Changes to a minibinder against an Erythrobacteraceae superoxide dismutase family protein

The target is a superoxide dismutase family protein from Erythrobacteraceae, possibly just one domain of it.

Target sequence: MTMKFLTPIPFLALAMSGCATMDEASSGSMGQEAVGTANLLRGDGTQVGTIQLMREGGELVVAGSLSNLPAGSHGFHLHTTGRCDAPDFQSAGGHLNPYDRAHGKLDPQGKHLGDLDNITVSASGTVTVRQTVGSDTAMDLARIFDTDGTSVMVHSGPDDYRTDPSGDAGSRIACGVMRRTT

Starting binder: MRFTRDELRAADRYYRLYGRRGNYVAAARRFSRAAYRRLAAEGYSAIDIYDAAWDELYRRYRRHFRN

Structure prediction before any mutation:
């Protein structure tokens, strides 16, 4: 008599299924398609979280959850170079601006493609992000995934939506390279 | 924020020295440092001066940045 009926096979299968199904069920393909992922780090290497770039309803959307950030309002941008060299992230370059516009949604000559809305970080250091970047067109996708790449950036202070070059948002405190997933 | 003609000449020089070799951070740092004294006296932060320097190099040489 083998001990195989004593093997916790139903026990083990339940545990394995739980983890896998939870991850798969979270995103479903109901009018959404993830096309990129950025894993953000602080300058000291602390993990901040993940931002996905998605196709959704004719738009390009960035979404995700971030943690380990200072509480308050922070500038949130795509930058023109897919490099996040710690600790100052200067290698990311300026805001993603393929169409040669001024900084900020409040400037009549604005905005950069990479100019997004401020994120408000809770007292516990967390925020959920969901913002439209641009249209789901071959042109906008090609500008995000060009040979220079693109990075996702969190600044130390809020973007004022008007002041060139970066909305007076201060230093760069978290950065992640946007990598294509499909 | 605007750069003087002499500062823009420095931008071109530092692009040729560093930016053409792919070291855009070095080009922007050198350019921003050349303009720092004047622009800081106008009240601009070192962070803003560097960002403006990067944007100026990108605008002038962006066809090369894609390589």
């Amino acid at each position: 008599m083998t001990m195989k009926f004593l093997t916790p096979i139903p026990f083990l299968a339940l545990a394995m299924s739980g983890c896998a199904t939870m991850d798969e069920a979270s995103s479903g393909s109901m009018g959404q398609e993830a096309v990129g992922t950025a894993n953000l780090l602080r300058g000291d290497g602390t993990q901040v979280g993940t931002i996905q770039l998605m196709r959704e309803g004719g738009e390009l959307v960035v979404a995700g959850s971030l943690s380990n950030l200072p509480a308050g309002s922070h500038g949130f941008h795509l930058h023109t170079t897919g490099r996040c060299d710690a600790p100052d992230f200067q290698s990311a370059g300026g805001h993603l601006n393929p169409y040669d516009r001024a900084h900020g949604k409040l400037d009549p000559q604005g905005k950069h493609l990479g100019d997004l809305d401020n994120i408000t970080v809770s007292a516990s250091g967390t925020v959920t992000v969901r913002q439209t970047v641009g249209s789901d067109t071959a042109m906008d996708l090609a500008r995000i995934f060009d040979t220079d790449g693109t990075s996702v950036m969190v600044h130390s202070g809020p973007d004022d939506y008007r002041t060139d070059p970066s909305g007076d948002a201060g230093s760069r405190i978290a950065c992640g390279v946007m990598r294509r997933t499909t | 924020m605007r750069f003087t003609r002499d500062e823009l000449r420095a931008a071109d020089r530092y692009y040729r020295l560093y930016g053409r070799r792919g070291n855009y951070v070095a080009a922007a740092r050198r350019f921003s440092r050349a303009a720092y004294r004047r622009l800081a006296a106008e009240g601009y932060s070192a962070i803003d001066i560097y960002d403006a320097a990067w944007d100026e190099l990108y605008r002038r040489y962006r066809r090369h940045f894609r390589n």

All structures and outcomes here are a model's predictions, plausible but untested by experiment.

In the Phe65Trp variant, the binder's predicted hold on the target is about unchanged. The model cannot place the binder reliably with either ring at this position in its third helix, so there are no contacts to interpret. The starting design stays.

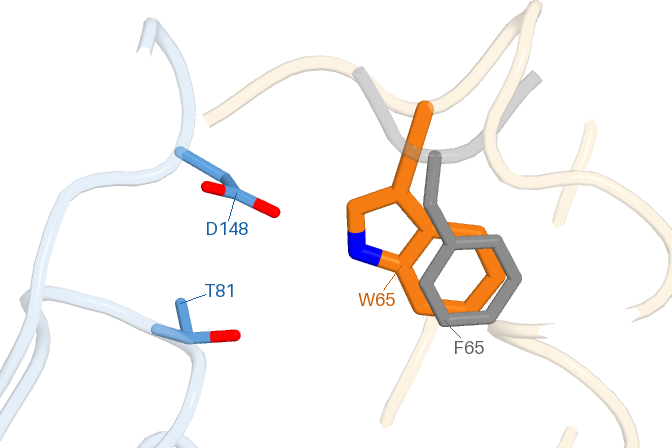
Phe65Trp near target Thr81 and Asp148, with the old side chain in gray, the new one in orange and target residues in blue. Dashes in these pictures mark polar contacts in a single prediction; a bond that most other predictions lack is treated as absent in the text.

As a result of Ile47Glu, a great deal of predicted affinity is gained. The binder now has a well-defined pose, with Glu47, in its third helix, resting against the target's Gly170 and Ser171. A carboxylate probably suits this polar loop, next to the positive Arg172, better than a hydrocarbon does, although no salt bridge appears in this variant. This becomes the best design so far.

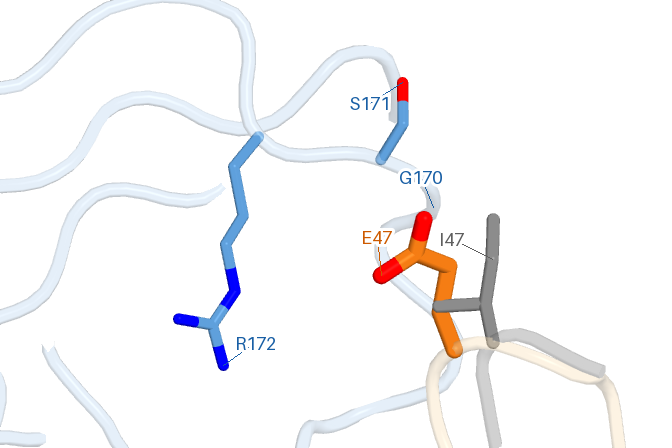
Ile47Glu with target Gly170, Ser171 and Arg172.

Swapping in Met1Ile is predicted to leave a much weaker binder, with no reliable pose. Met1, at the binder's tip, only grazes the target's Asp164 and Pro165, and so light a contact does not explain the size of the loss. Met1 stays.

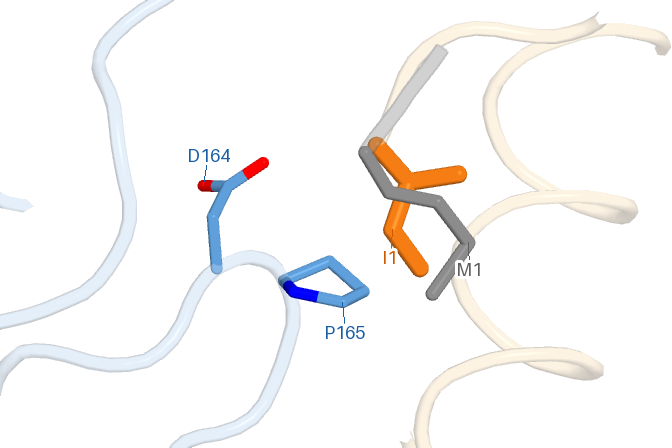
Met1Ile with target Asp164 and Pro165.

Carrying Arg29Val, the binder is expected to bind far worse than the best design so far. From the second helix, Arg29 forms a salt bridge with the target's Asp88 and a hydrogen bond to Gln90. Valine is short and nonpolar and can do neither, which likely explains why the pose becomes uncertain. The change is dropped.

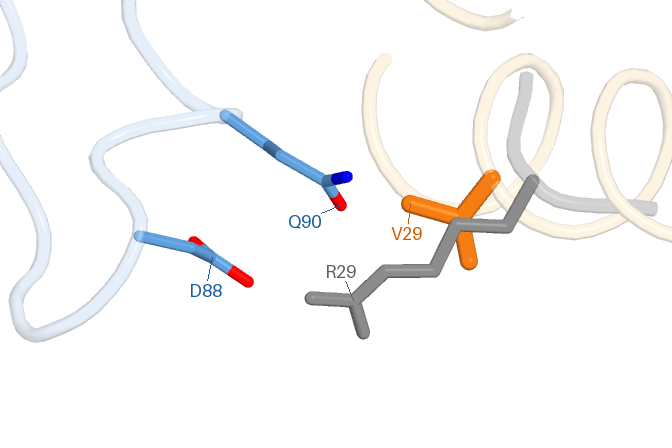
Arg29Val with target Asp88 and Gln90.

Owing to Val25Ile, the modelled complex weakens sharply and no longer has a dependable pose. Val25, also in the binder's second helix, sits against the target's Gln90 and Ser91. Isoleucine is just one carbon larger, so the fit may be too snug for any added bulk. Val25 is kept.

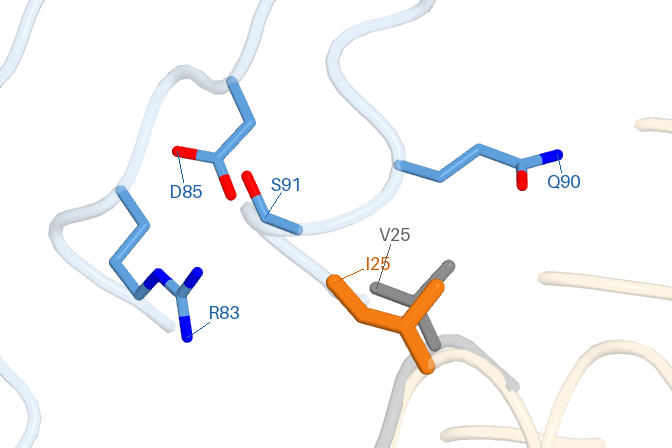
Val25Ile with target Arg83, Asp85, Gln90 and Ser91.

In the Arg66Ala variant, the computed hold on the target is weaker. Arg66, in the binder's tail, only brushes the target's Thr147 and Asp148. With alanine there, a backbone hydrogen bond to Thr147 appears, and the binder's Glu47 gains a salt bridge to target Arg172. These gains do not account for the decline, though losing a positive charge near Asp148 might. Arg66 stays.

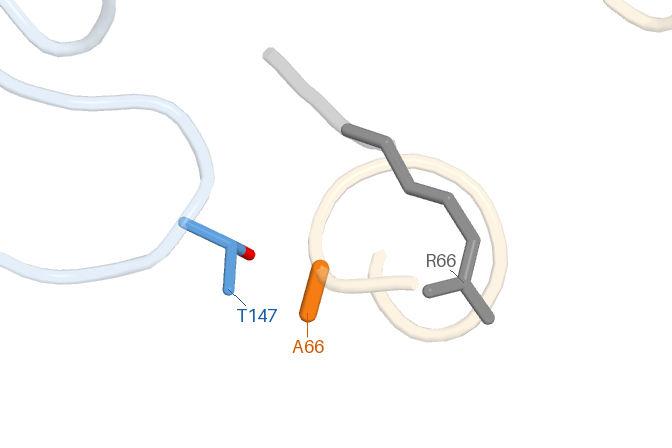
Arg66Ala with target Thr147, the old binder laid onto the new pose.

As a result of Tyr50Lys, much predicted affinity is lost, along with any clear pose. Tyr50, in the binder's third helix, lies against the target's Gln90 and hydrogen bonds to its backbone. A flexible lysine probably cannot replace that ring, and it may bring a positive charge close to target Arg172. The change is not kept.

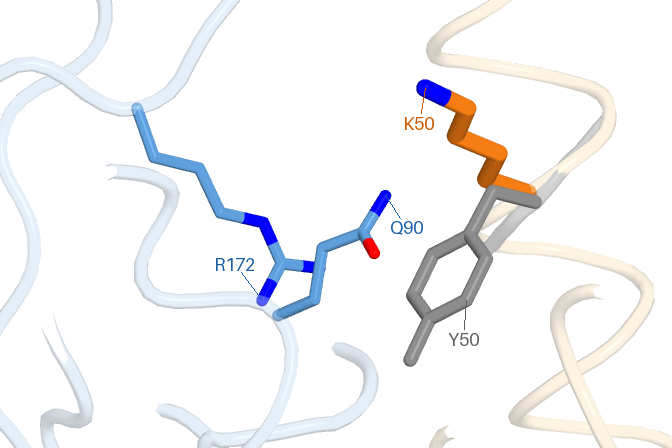
Tyr50Lys with target Gln90 and Arg172, the variant laid onto the earlier design's pose.

Swapping in Trp54Asn is expected to make a far weaker binder, one the model cannot place with confidence. Trp54, a turn further along the same helix, covers the target's Thr80, Thr81 and Gly93. Glycine leaves room for a broad ring to lie close to the backbone, and the small, polar asparagine presumably leaves that surface bare. Trp54 remains.

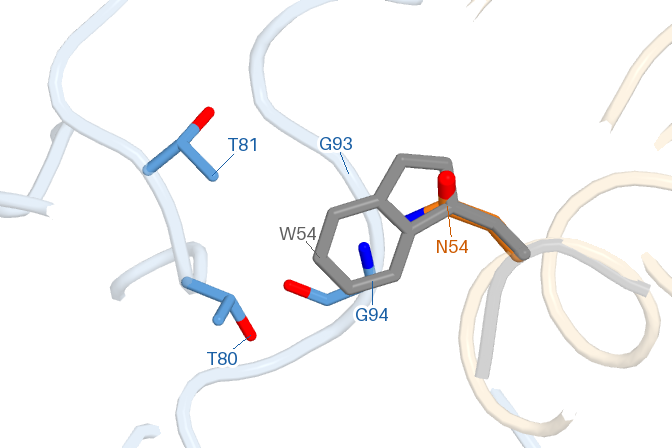
Trp54Asn with target Thr80, Thr81, Gly93 and Gly94, the variant laid onto the earlier design's pose.

Carrying Asp51Ser, the binder is predicted to bind better than the best design so far. Asp51, in the third helix, hydrogen bonds to the target's Ser166 and forms a salt bridge with Arg172. Serine hydrogen bonds to both, while the binder's Glu47 takes over the salt bridge and settles against Arg172 and His155. Glu47 leaves target Ser171, and binder Trp54 leaves target Thr81. Removing an acid plausibly eases the crowding of negative charge, letting Glu47 engage the arginine. Ser51 is carried forward with Glu47.

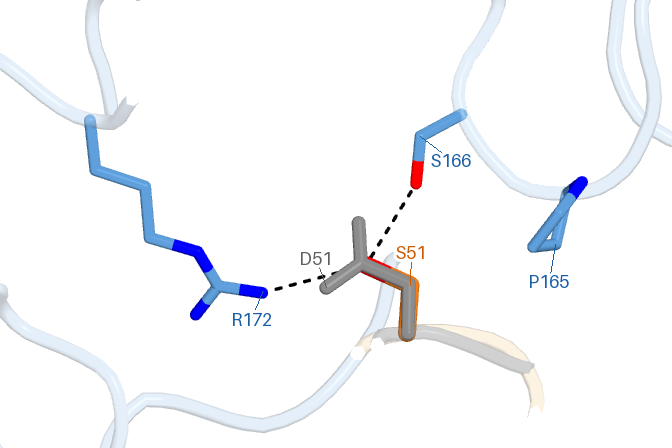
Asp51Ser with target Pro165, Ser166 and Arg172.

With Tyr58Phe, the modelled complex stays about as stable as before. Tyr58, in the binder's third helix, rests on the target's Thr80 and hydrogen bonds to Asp148, whereas phenylalanine only skims both. The hydroxyl therefore seems to contribute little. With nothing gained, Tyr58 stays.

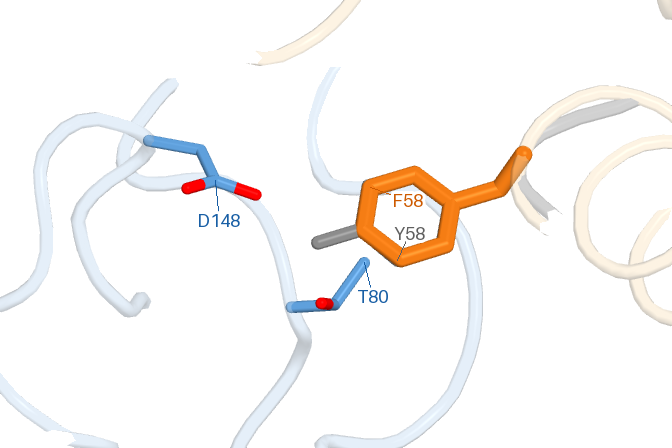
Tyr58Phe with target Thr80 and Asp148.

In the Trp54Tyr variant, the binder's predicted hold is weaker. Tyrosine keeps the contact with the target's Gly93 and adds a hydrogen bond to Thr81, but loses tryptophan's packing against Thr80. As with asparagine, the result suggests that broad coverage matters more here than a polar group. The change is set aside.

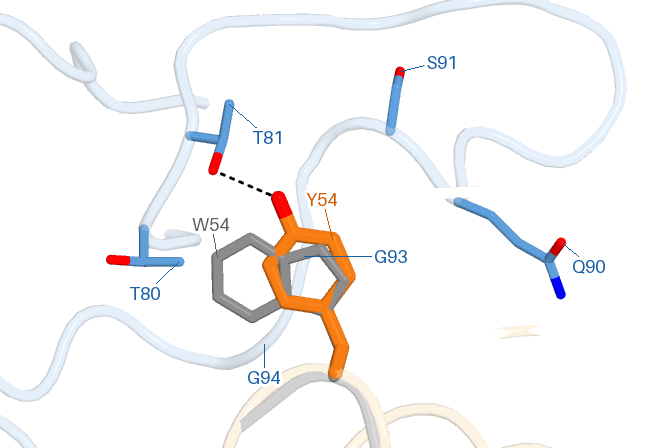
Trp54Tyr with target Thr80, Thr81, Gln90, Ser91, Gly93 and Gly94.

As a result of Tyr24Phe, predicted affinity is gained. Neither ring, in the binder's second helix, makes lasting contact with the target, but the distant binder residue Phe65 now rests against target Asp148. The effect looks indirect, perhaps through how the binder's helices sit together, and the contacts do not settle the cause. Phe24 joins Glu47 and Ser51 in the best design so far.

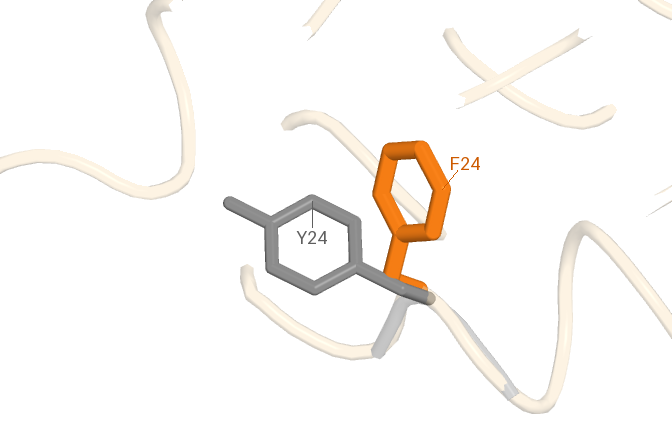
Tyr24Phe, with no target residue close enough to be drawn.

Swapping Phe65Trp into this design is expected to leave about an equally good binder. Phenylalanine leans on the target's Asp148, while tryptophan, whose ring has an NH donor, hydrogen bonds to it instead. The two interactions appear to be worth about the same, and Phe65 is retained.

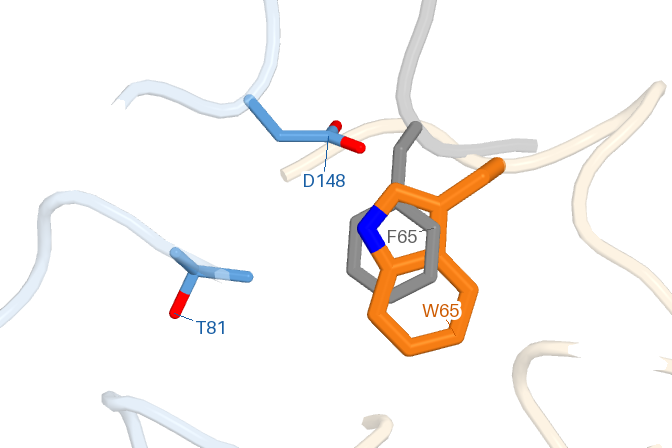
Phe65Trp with target Thr81 and Asp148.

Carrying Arg29Tyr, the binder is predicted to bind worse than the best design so far. Arginine's salt bridge to the target's Asp88 disappears, as do its hydrogen bond and packing with Gln90, which tyrosine hardly reaches. Together with the valine result, this suggests that the position needs a long, positive side chain rather than bulk alone. Arg29 stays.

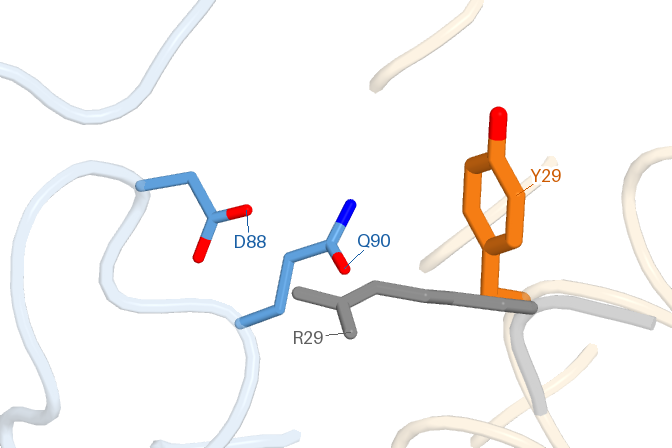
Arg29Tyr with target Asp88 and Gln90.

Owing to Trp54Tyr, now made in the design containing Phe24, the computed complex weakens greatly. Tyrosine again touches the target's Gly93 and trades packing on Thr80 for a hydrogen bond to Thr81. This time the binder's Tyr58 also comes away from Thr80, which may explain the larger loss. Trp54 is kept.

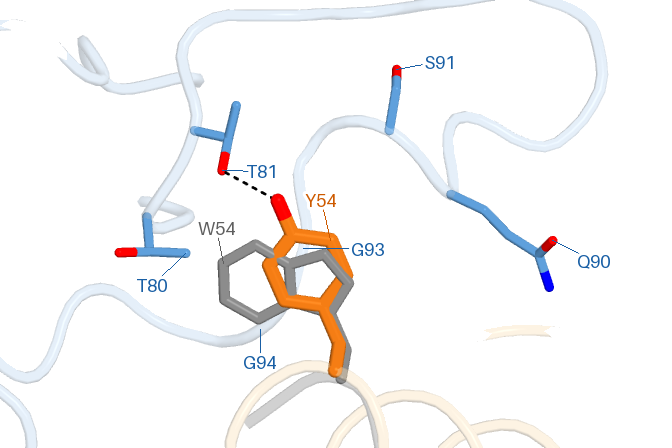
Trp54Tyr with target Thr80, Thr81, Gln90, Ser91, Gly93 and Gly94.

In the Ser45Tyr variant, the predicted hold on the target is weaker. Ser45, in the loop before the binder's third helix, barely meets the target's Asp168, while tyrosine presses against it. Meanwhile, binder Asp48 loses its packing on Ser166 and its hydrogen bond to the Asp168 backbone, and binder Tyr50 loses contact with target Arg172. The larger ring probably props this end of the helix away from the target. Ser45 stays.

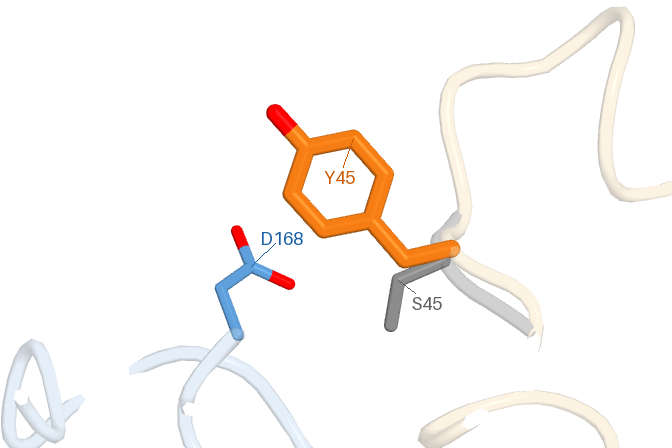
Ser45Tyr with target Asp168.

The best design overall carries Tyr24Phe/Ile47Glu/Asp51Ser. It has a confidently modelled interface and is predicted to bind far better than the start.

Final binder: MRFTRDELRAADRYYRLYGRRGNFVAAARRFSRAAYRRLAAEGYSAEDIYSAAWDELYRRYRRHFRN

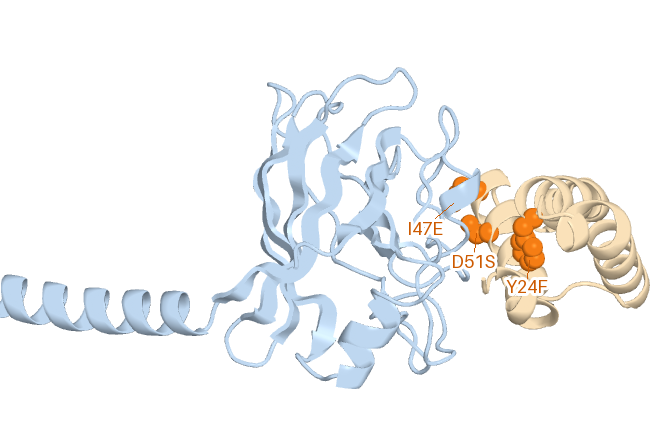
The final complex, with the target in pale blue, the binder in pale orange and side chains that differ from the start as orange spheres.

For this target, the predictions favor a binder whose third helix pairs a polar patch with aromatic packing. Around the target's Ser166 and Arg172, they favor glutamate at binder position 47 and a small, neutral hydrogen bonding residue at 51. The binder's Asp48 and Ala52 also meet that loop, though neither was varied. Tyrosine at 50 suits target Gln90, and tryptophan at 54 suits Thr80 and Gly93. From the second helix, the predictions favor a compact valine at 25 against Gln90 and Ser91, arginine at 29 to reach Asp88, and phenylalanine at 24, which seems to act indirectly.

The edge near target Asp148 is more forgiving, accepting tyrosine or phenylalanine at binder position 58 and phenylalanine or tryptophan at 65. The predictions argue against added bulk at 25 or 45, a smaller side chain at 54, lysine at 50 and loss of the charge at 29. They also favor keeping the binder's Met1 and Arg66 despite their faint contacts. A new hydrogen bond is no guarantee of better predicted binding, especially when it costs existing packing.